A proline just ahead of the C-terminal tail marks the site on sulfur carrier protein ThiS, from a Nitrososphaeria archaeon: it offers a backbone carbonyl beside a patch of mostly nonpolar side chains. The binder is a 64-residue miniprotein that meets this surface with two helices. All structures and outcomes here are computed, and none has been checked by experiment.

Target sequence: MTKVRTKYLAAMREFTEKPGEEIELPENATITTYIEEILKRYPEAKKYLLSNDGKLRDGINVAVNGDVVPRSRYEQTLLRDGDEVVIIPPIAGG

Starting binder sequence: SPEEAEELLEEIEVLREQLDYVAKLMNRFRAKGESESDEFITLESNYRSWLGEFFRKLEEYENQ

A model of the two together, with the target as the first chain:
């Protein structure tokens, strides 16, 4: 098991009702694995984070330990115990 | 009501913390000379949007 810390920004803080938490992930978890776990825990976030075709919205960034990771690398970026992972959500349409 | 004003102040503080966090991420891009990346442009858009929301909530609070 890999434990990561997360912070919830913008509407994510409303959906989760907390400023952040520890999240346990399976071994060899990637950023993609993390996003899947967030959506499993907080299904209300699907409309916020996913487009209608089920893909992650274009306007999202993910930071690992304060470094923004390009979206093309989400499936290959392994997470380690104690990493901080933060979704910077898209600009809501208002 | 005092409860509504207190909630508004809390929302303002959350926005300030989010702005500070995104500013740190943007500063890392600037330090690396990568301010032309799509990732930075998206962060800049987040910052501007949240800054606008922050000031709108401040105005709302001041009109309580």
């Amino acid at each position: 098991m890999t434990k990561v810390r997360t912070k919830y920004l913008a509407a994510m803080r409303e959906f989760t009702e907390k400023p952040g938490e520890e999240i346990e992930l399976p071994e060899n978890a990637t950023i993609t694995t993390y996003i899947e776990e967030i959506l499993k825990r907080y299904p209300e976030a699907k409309k916020y984070l996913l487009s209608n075709d089920g893909k992650l919205r274009d306007g999202i960034n993910v930071a690992v330990n304060g470094d923004v990771v390009p979206r093309s690398r989400y499936e290959q970026t392994l997470l380690r115990d104690g990493d901080e992972v933060v979704i910077i959500p898209p600009i809501a349409g208002g | 009501s005092p409860e509504e004003a207190e909630e508004l102040l809390e929302e303002i503080e959350v926005l300030r913390e989010q702005l500070d966090y995104v500013a740190k991420l943007m500063n890392r891009f600037r330090a690396k000379g990568e301010s032309e990346s799509d990732e930075f442009i998206t962060l800049e858009s987040n910052y501007r949007s949240w800054l606008g929301e922050f000031f709108r909530k401040l105005e709302e609070y001041e009109n309580q």

In the starting model, binder helix 1 runs from target R13, past L9 and the strand residues V86, I88 and A63, to the loop bearing D67. Helix 2 crosses target N61 and reaches the proline, P89, and nearby I91. Each variant is compared with the parent sequence, meaning the best design so far. Substitutions are always in the binder.

The first variant combines Q18M and L43F. Q18 rests on target L9 and hydrogen-bonds to the backbone of A10, while L43 lies against target N61 and I88. Predicted affinity falls sharply, and the parent sequence stays. M18 touches target P89 instead, F43 adds target V68, and binder V14, L25 and E39 each lose a contact. Such scattered losses suggest that the binder has shifted, though either substitution could be responsible.

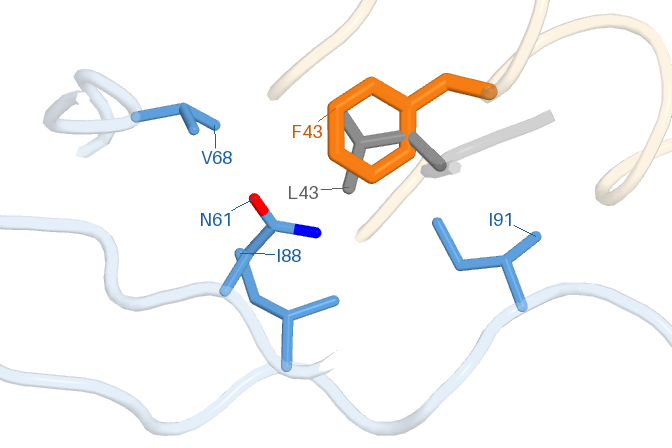
L43F is shown with the old side chain in gray, the new one in orange, and target N61, V68, I88 and I91 in blue. Throughout, dashed lines are the polar contacts of just the one model drawn; some don't hold up in repeat predictions, and the text doesn't count them.

R28H and E39D alter two charged residues. R28, on helix 1, touches target G66 and forms a salt bridge with D67. E39, on helix 2, lies against target V68 and P70, and its backbone hydrogen-bonds to N61. The variant ranks worse and is dropped. H28 hydrogen-bonds to D67, and D39 contacts N61 and V68 but no longer P70. The shorter side chains probably give up both charge pairing and packing.

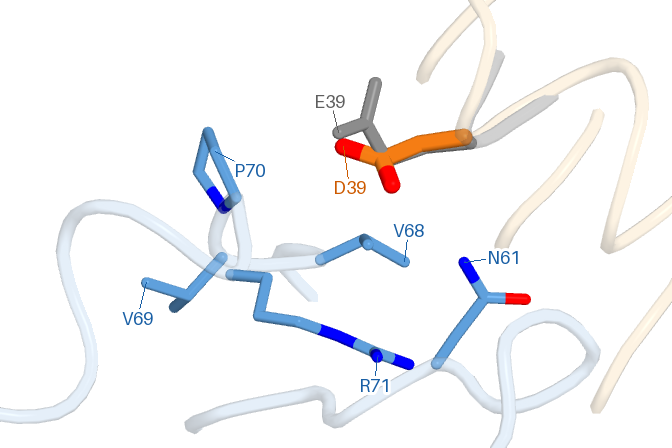
E39D is shown with target N61, V68, P70 and R71.

Next come V14D and N46Q, at residues that respectively touch target R13 and hydrogen-bond to the backbone of target P89. Computed binding goes down, so neither is kept. Yet D14 forms a salt bridge with R13, and Q46 retains the hydrogen bond while adding target I91. The contacts do not explain the decline.

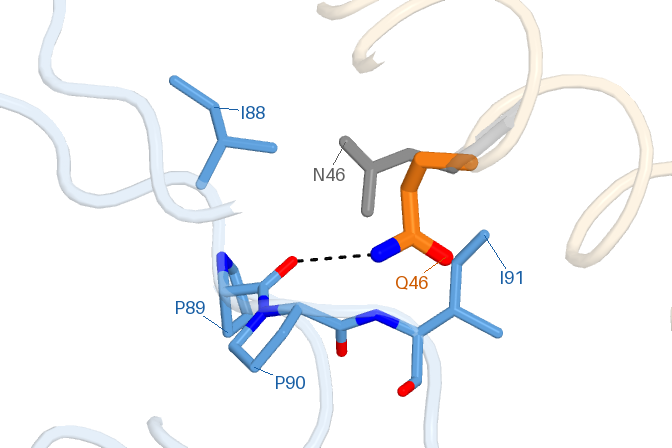
N46Q appears beside target I88, P89, P90 and I91.

Q18M returns with L43A, replacing the glutamine at target L9 and A10 and the leucine over target N61 and I88. The pair is predicted to destabilize the complex greatly and is discarded. No reliable binding arrangement emerges. Alanine may leave a gap where leucine sat, but its effect cannot be separated from that of the methionine.

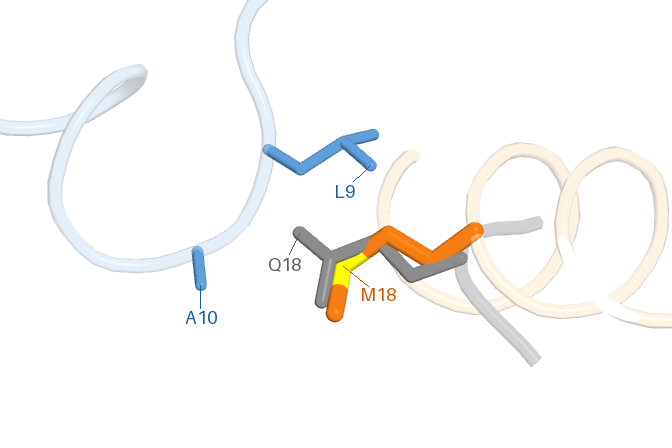
Q18M is shown with target L9 and A10.

On helix 2, E39F replaces the glutamate next to target N61, V68 and P70, and T42G removes the side chain resting on target G59. This variant ranks far worse and is set aside. F39 meets N61 and V68 without the hydrogen bond or the P70 contact, and G42 only grazes target I91. Lost packing and glycine's tendency to loosen helices may both contribute.

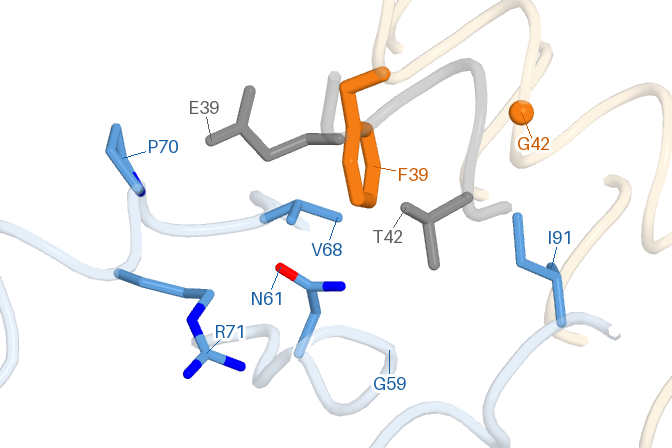
E39F and T42G are drawn with target G59, N61, V68, P70 and I91.

Y21F and W50M change an aromatic residue on each helix. Y21 lies on target L9 and V86, and W50 on target L9 and A10. Computed binding drops steeply, leaving the parent sequence in place. F21 keeps the tyrosine's contacts, whereas M50 leaves L9 and A10 for target I91. The missing ring at position 50 is therefore the likelier cause.

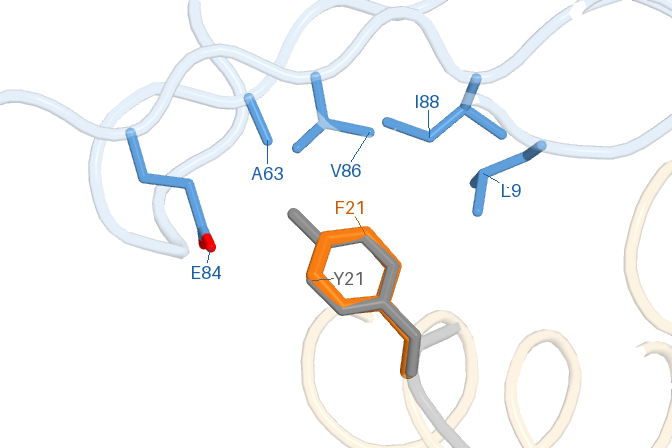
Y21F is shown among target L9, A63, E84, V86 and I88.

In the variant carrying L25F and T42N, the residues replaced are a leucine seated among target A63, G66 and I88 and the threonine on target G59. The change is predicted to be very harmful and is not retained. The model cannot place the binder with confidence. One possibility is that the helix approaches the small A63 and G66 too closely to admit a phenyl ring.

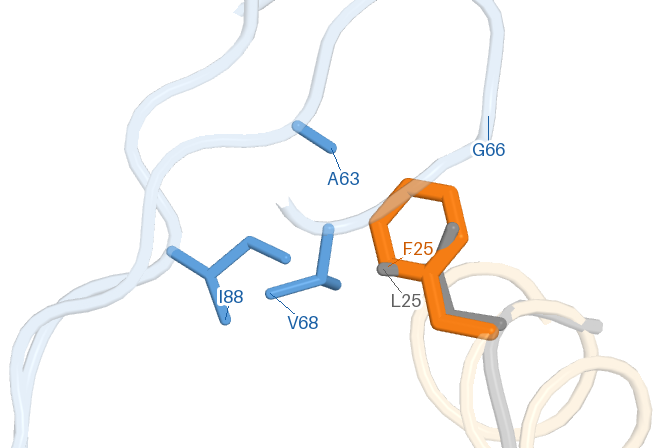
L25F appears with target A63, G66, V68 and I88.

Q18G removes the side chain that reaches target L9 and A10, while Y21F takes the hydroxyl off the ring on target L9 and V86. Together they are predicted to be harmless, but with no clear gain the parent sequence stands. G18 hardly reaches L9, F21 adds target I88, and binder W50 gains I88 and a hydrogen bond to the target P89 backbone. Either the glutamine's hydrogen bond matters little or the new contacts offset its loss.

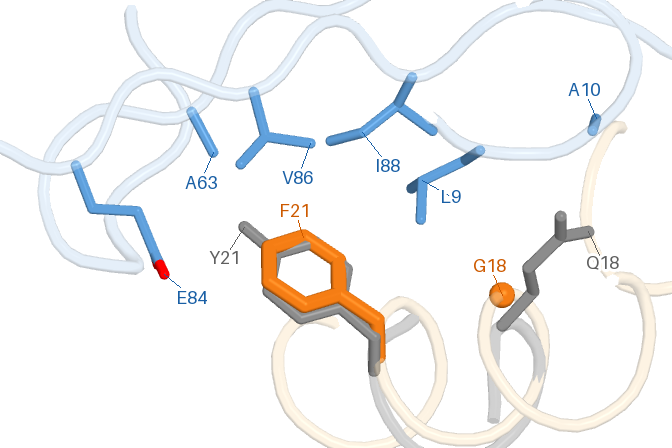
Y21F and Q18G are shown with target L9, A10, V86 and I88.

F29W and E39R both involve residues touching target V68, with E39 also contacting N61 and P70. Predicted affinity falls a long way, and the pair is rejected. With no dependable structure, the cause is uncertain. Tryptophan may crowd V68, or arginine may be repelled by nearby target R71.

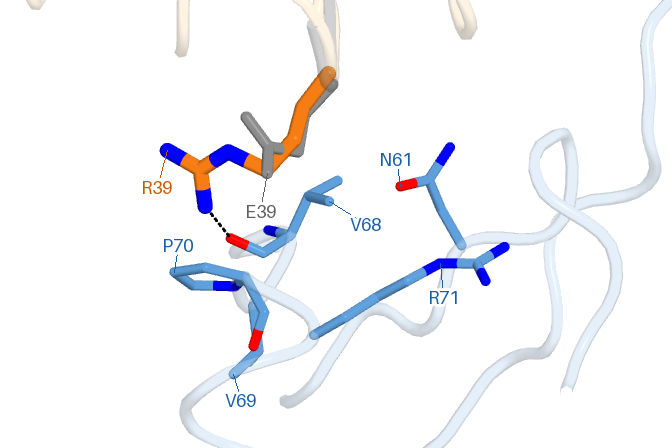
E39R is drawn near target N61, V68, P70 and R71.

R28Y replaces the arginine at target G66 and D67, and S45T changes a helix 2 serine that just brushes target I91. The result ranks far worse and is not carried forward. The binder's position is unresolved, but tyrosine cannot form a salt bridge with D67, which plausibly accounts for part of the loss.

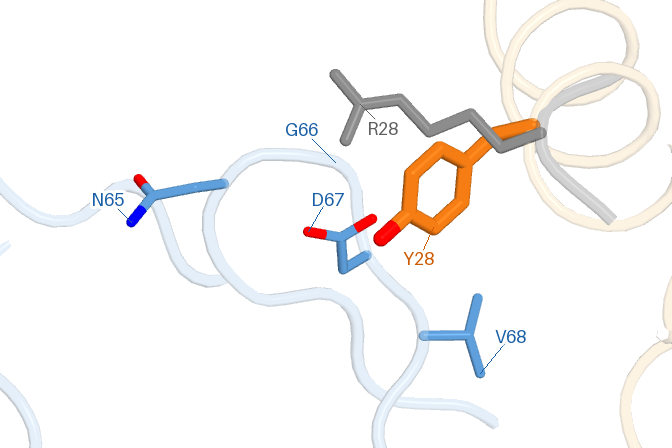
R28Y is shown with target N65, G66, D67 and V68.

R28M and E39Q neutralize the arginine paired with target D67 and the glutamate at target N61, V68 and P70. They are predicted to destabilize the complex, so the parent sequence is unchanged. M28 makes only glancing contact with target G66, and Q39 keeps V68 alone. Histidine, tyrosine and methionine at position 28 all point to the value of the salt bridge, although each comes with a second substitution.

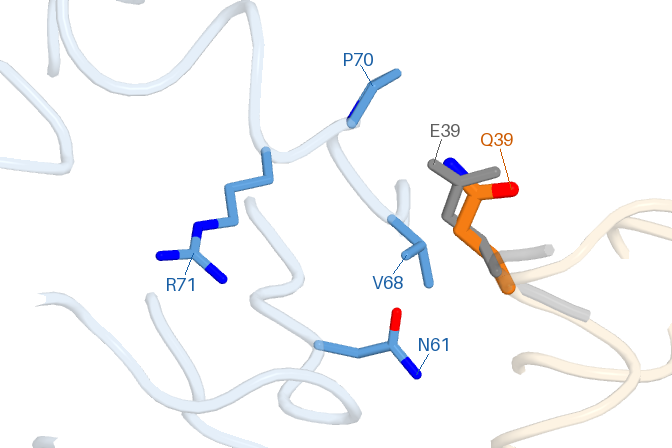
E39Q appears beside target N61, V68, P70 and R71.

Y21H puts a smaller, more polar ring in place of the tyrosine on target L9 and V86, and N46S shortens the residue bonded to the target P89 backbone. Computed binding goes far down, and both are abandoned. No trustworthy complex is obtained. Histidine may suit the nonpolar patch poorly, and serine may fall short of the backbone.

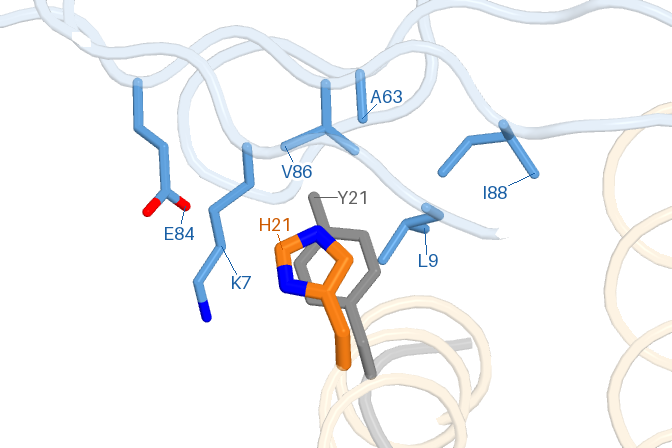
Y21H is shown among target K7, L9, E84, V86 and I88.

E17D shortens a helix 1 glutamate in marginal contact with target R13, while E39K reverses the charge beside target V68 and P70. The variant ranks far below the parent sequence and is dropped. Its binding mode is uncertain. Repulsion from target R71 could affect lysine, but aspartate, glutamine and phenylalanine also appear here in poorer variants, so glutamate's length and charge may both matter.

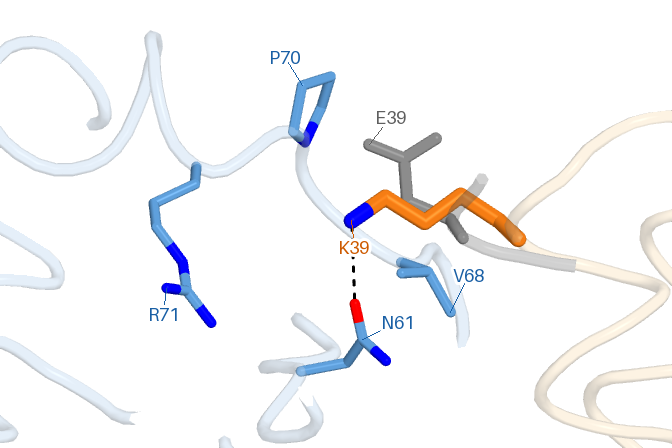
E39K is drawn with target N61, V68, P70 and R71.

Y21F is now paired with W50Y. Both original rings touch target L9, with Y21 also on V86 and W50 on A10. Predicted affinity rises, and this variant becomes the parent sequence. F21 keeps its neighbors and adds target K7. Y50 holds L9 and A10, extends to target P90 and I91, and hydrogen-bonds to the P89 backbone. Along helix 2, binder L43, N46 and S49 gain hydrogen bonds to target N61, I88 and I91 respectively, although L43 loses I88.

The earlier Y21F and W50M variant differs from this one only at position 50, so the predictions clearly prefer tyrosine to methionine there. Its ring probably preserves nonpolar packing while its hydroxyl engages the backbone. How much of the gain over the starting design belongs to F21 remains unknown.

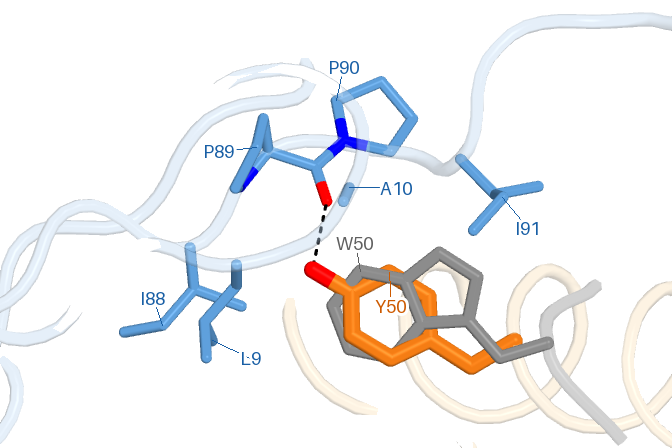
W50Y is shown with target L9, A10, P89, P90 and I91.

N46W and R56Q are made in this new parent sequence. N46 now hydrogen-bonds to the backbones of target G59 and I88 and touches P90, whereas R56, farther along helix 2, has no persistent target contact. The pair is predicted to be severely destabilizing and is not kept. The binder finds no well-defined placement. Tryptophan is the likelier cause, since its bulky ring cannot reproduce the bridging of a small amide.

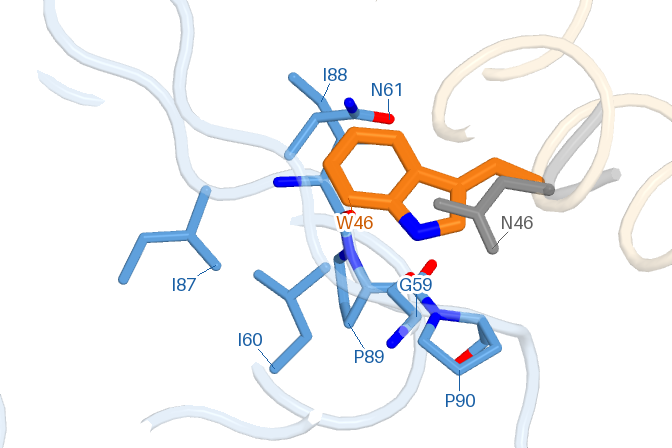
N46W appears among target G59, N61, I88, P89 and P90.

S35T changes a residue in the binder's connecting loop that makes no lasting contact with the target. S49G removes a helix 2 side chain that touches target I91 and hydrogen-bonds to its backbone. Computed binding goes up, and both substitutions enter the parent sequence. T35 still has no steady partner, G49 only skims I91, and binder Y50 loses target L9. These contacts do not account for the gain, and neither substitution can be credited alone.

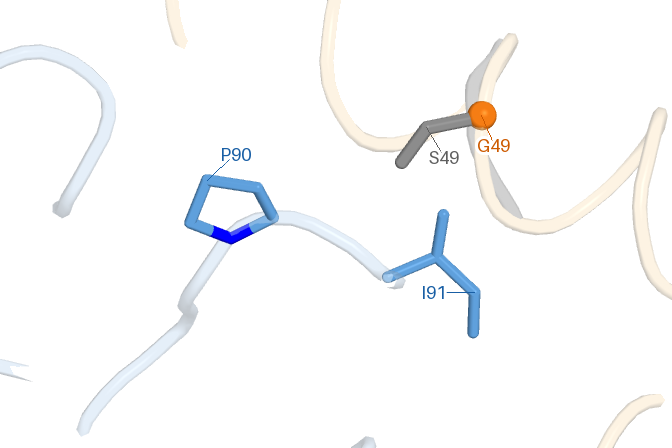
S49G is shown beside target P90 and I91.

V14E and N46T replace the valine against target R13 and the asparagine bridging the backbones of target G59 and I88. The variant ranks worse, and the parent sequence is retained. E14 forms a salt bridge with R13, while T46 touches target P90 without either hydrogen bond. Binder Y50 and E53 pick up target A92 and lose A10 and I91 respectively. The lost backbone bonds may outweigh the new charge pair, or an acid at position 14 may itself be unfavorable.

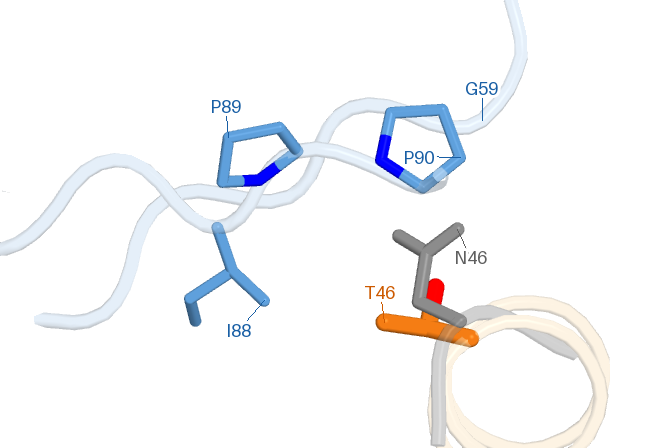
N46T is drawn with target G59, I88, P89 and P90.

The best design overall carries Y21F, S35T, S49G and W50Y. It ranks far better than the starting design, and its interface is predicted with confidence.

Final binder sequence: SPEEAEELLEEIEVLREQLDFVAKLMNRFRAKGETESDEFITLESNYRGYLGEFFRKLEEYENQ

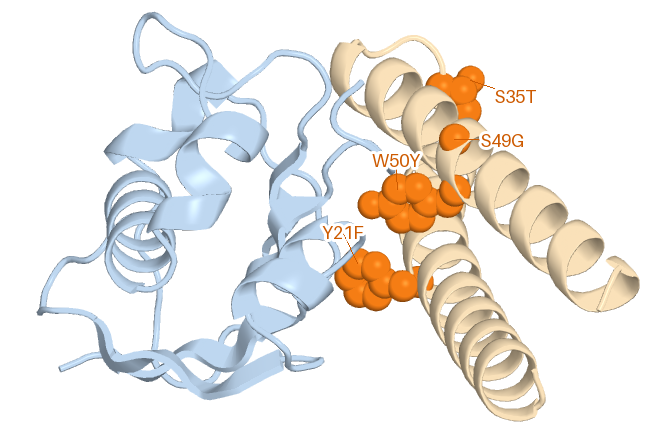
The whole final complex is shown with the target in pale blue, the binder in pale orange, and the side chains that differ from the start as orange spheres.

Against this target, the predictions favor a nonpolar face on binder helix 1: phenylalanine at 21 over target L9 and V86, leucine at 25 against A63, G66 and I88, and phenylalanine at 29 on V68. Arginine at 28 borders this face and pairs with target D67. Binder Q18 bonds to the target A10 backbone, though glycine is tolerated there alongside F21.

On helix 2, they favor glutamate at 39 against target V68 and P70, threonine at 42 and leucine at 43 around target G59 and N61, and a compact asparagine at 46 linking the target G59 and I88 backbones. Position 50 is best served by tyrosine, which combines aromatic packing with a hydrogen bond to target P89. Glycine at 49 is favored together with threonine at 35.

Because the substitutions come in pairs, the cautions are inferences. The predictions argue against larger aromatic side chains at 25, 29, 43 and 46, methionine at 18 or 50, histidine at 21, and replacing R28 or E39, particularly reversing the charge at 39. They also give no support to adding an acid at 14 simply to pair with target R13: the salt bridge forms in the models, yet both variants that carry it rank worse.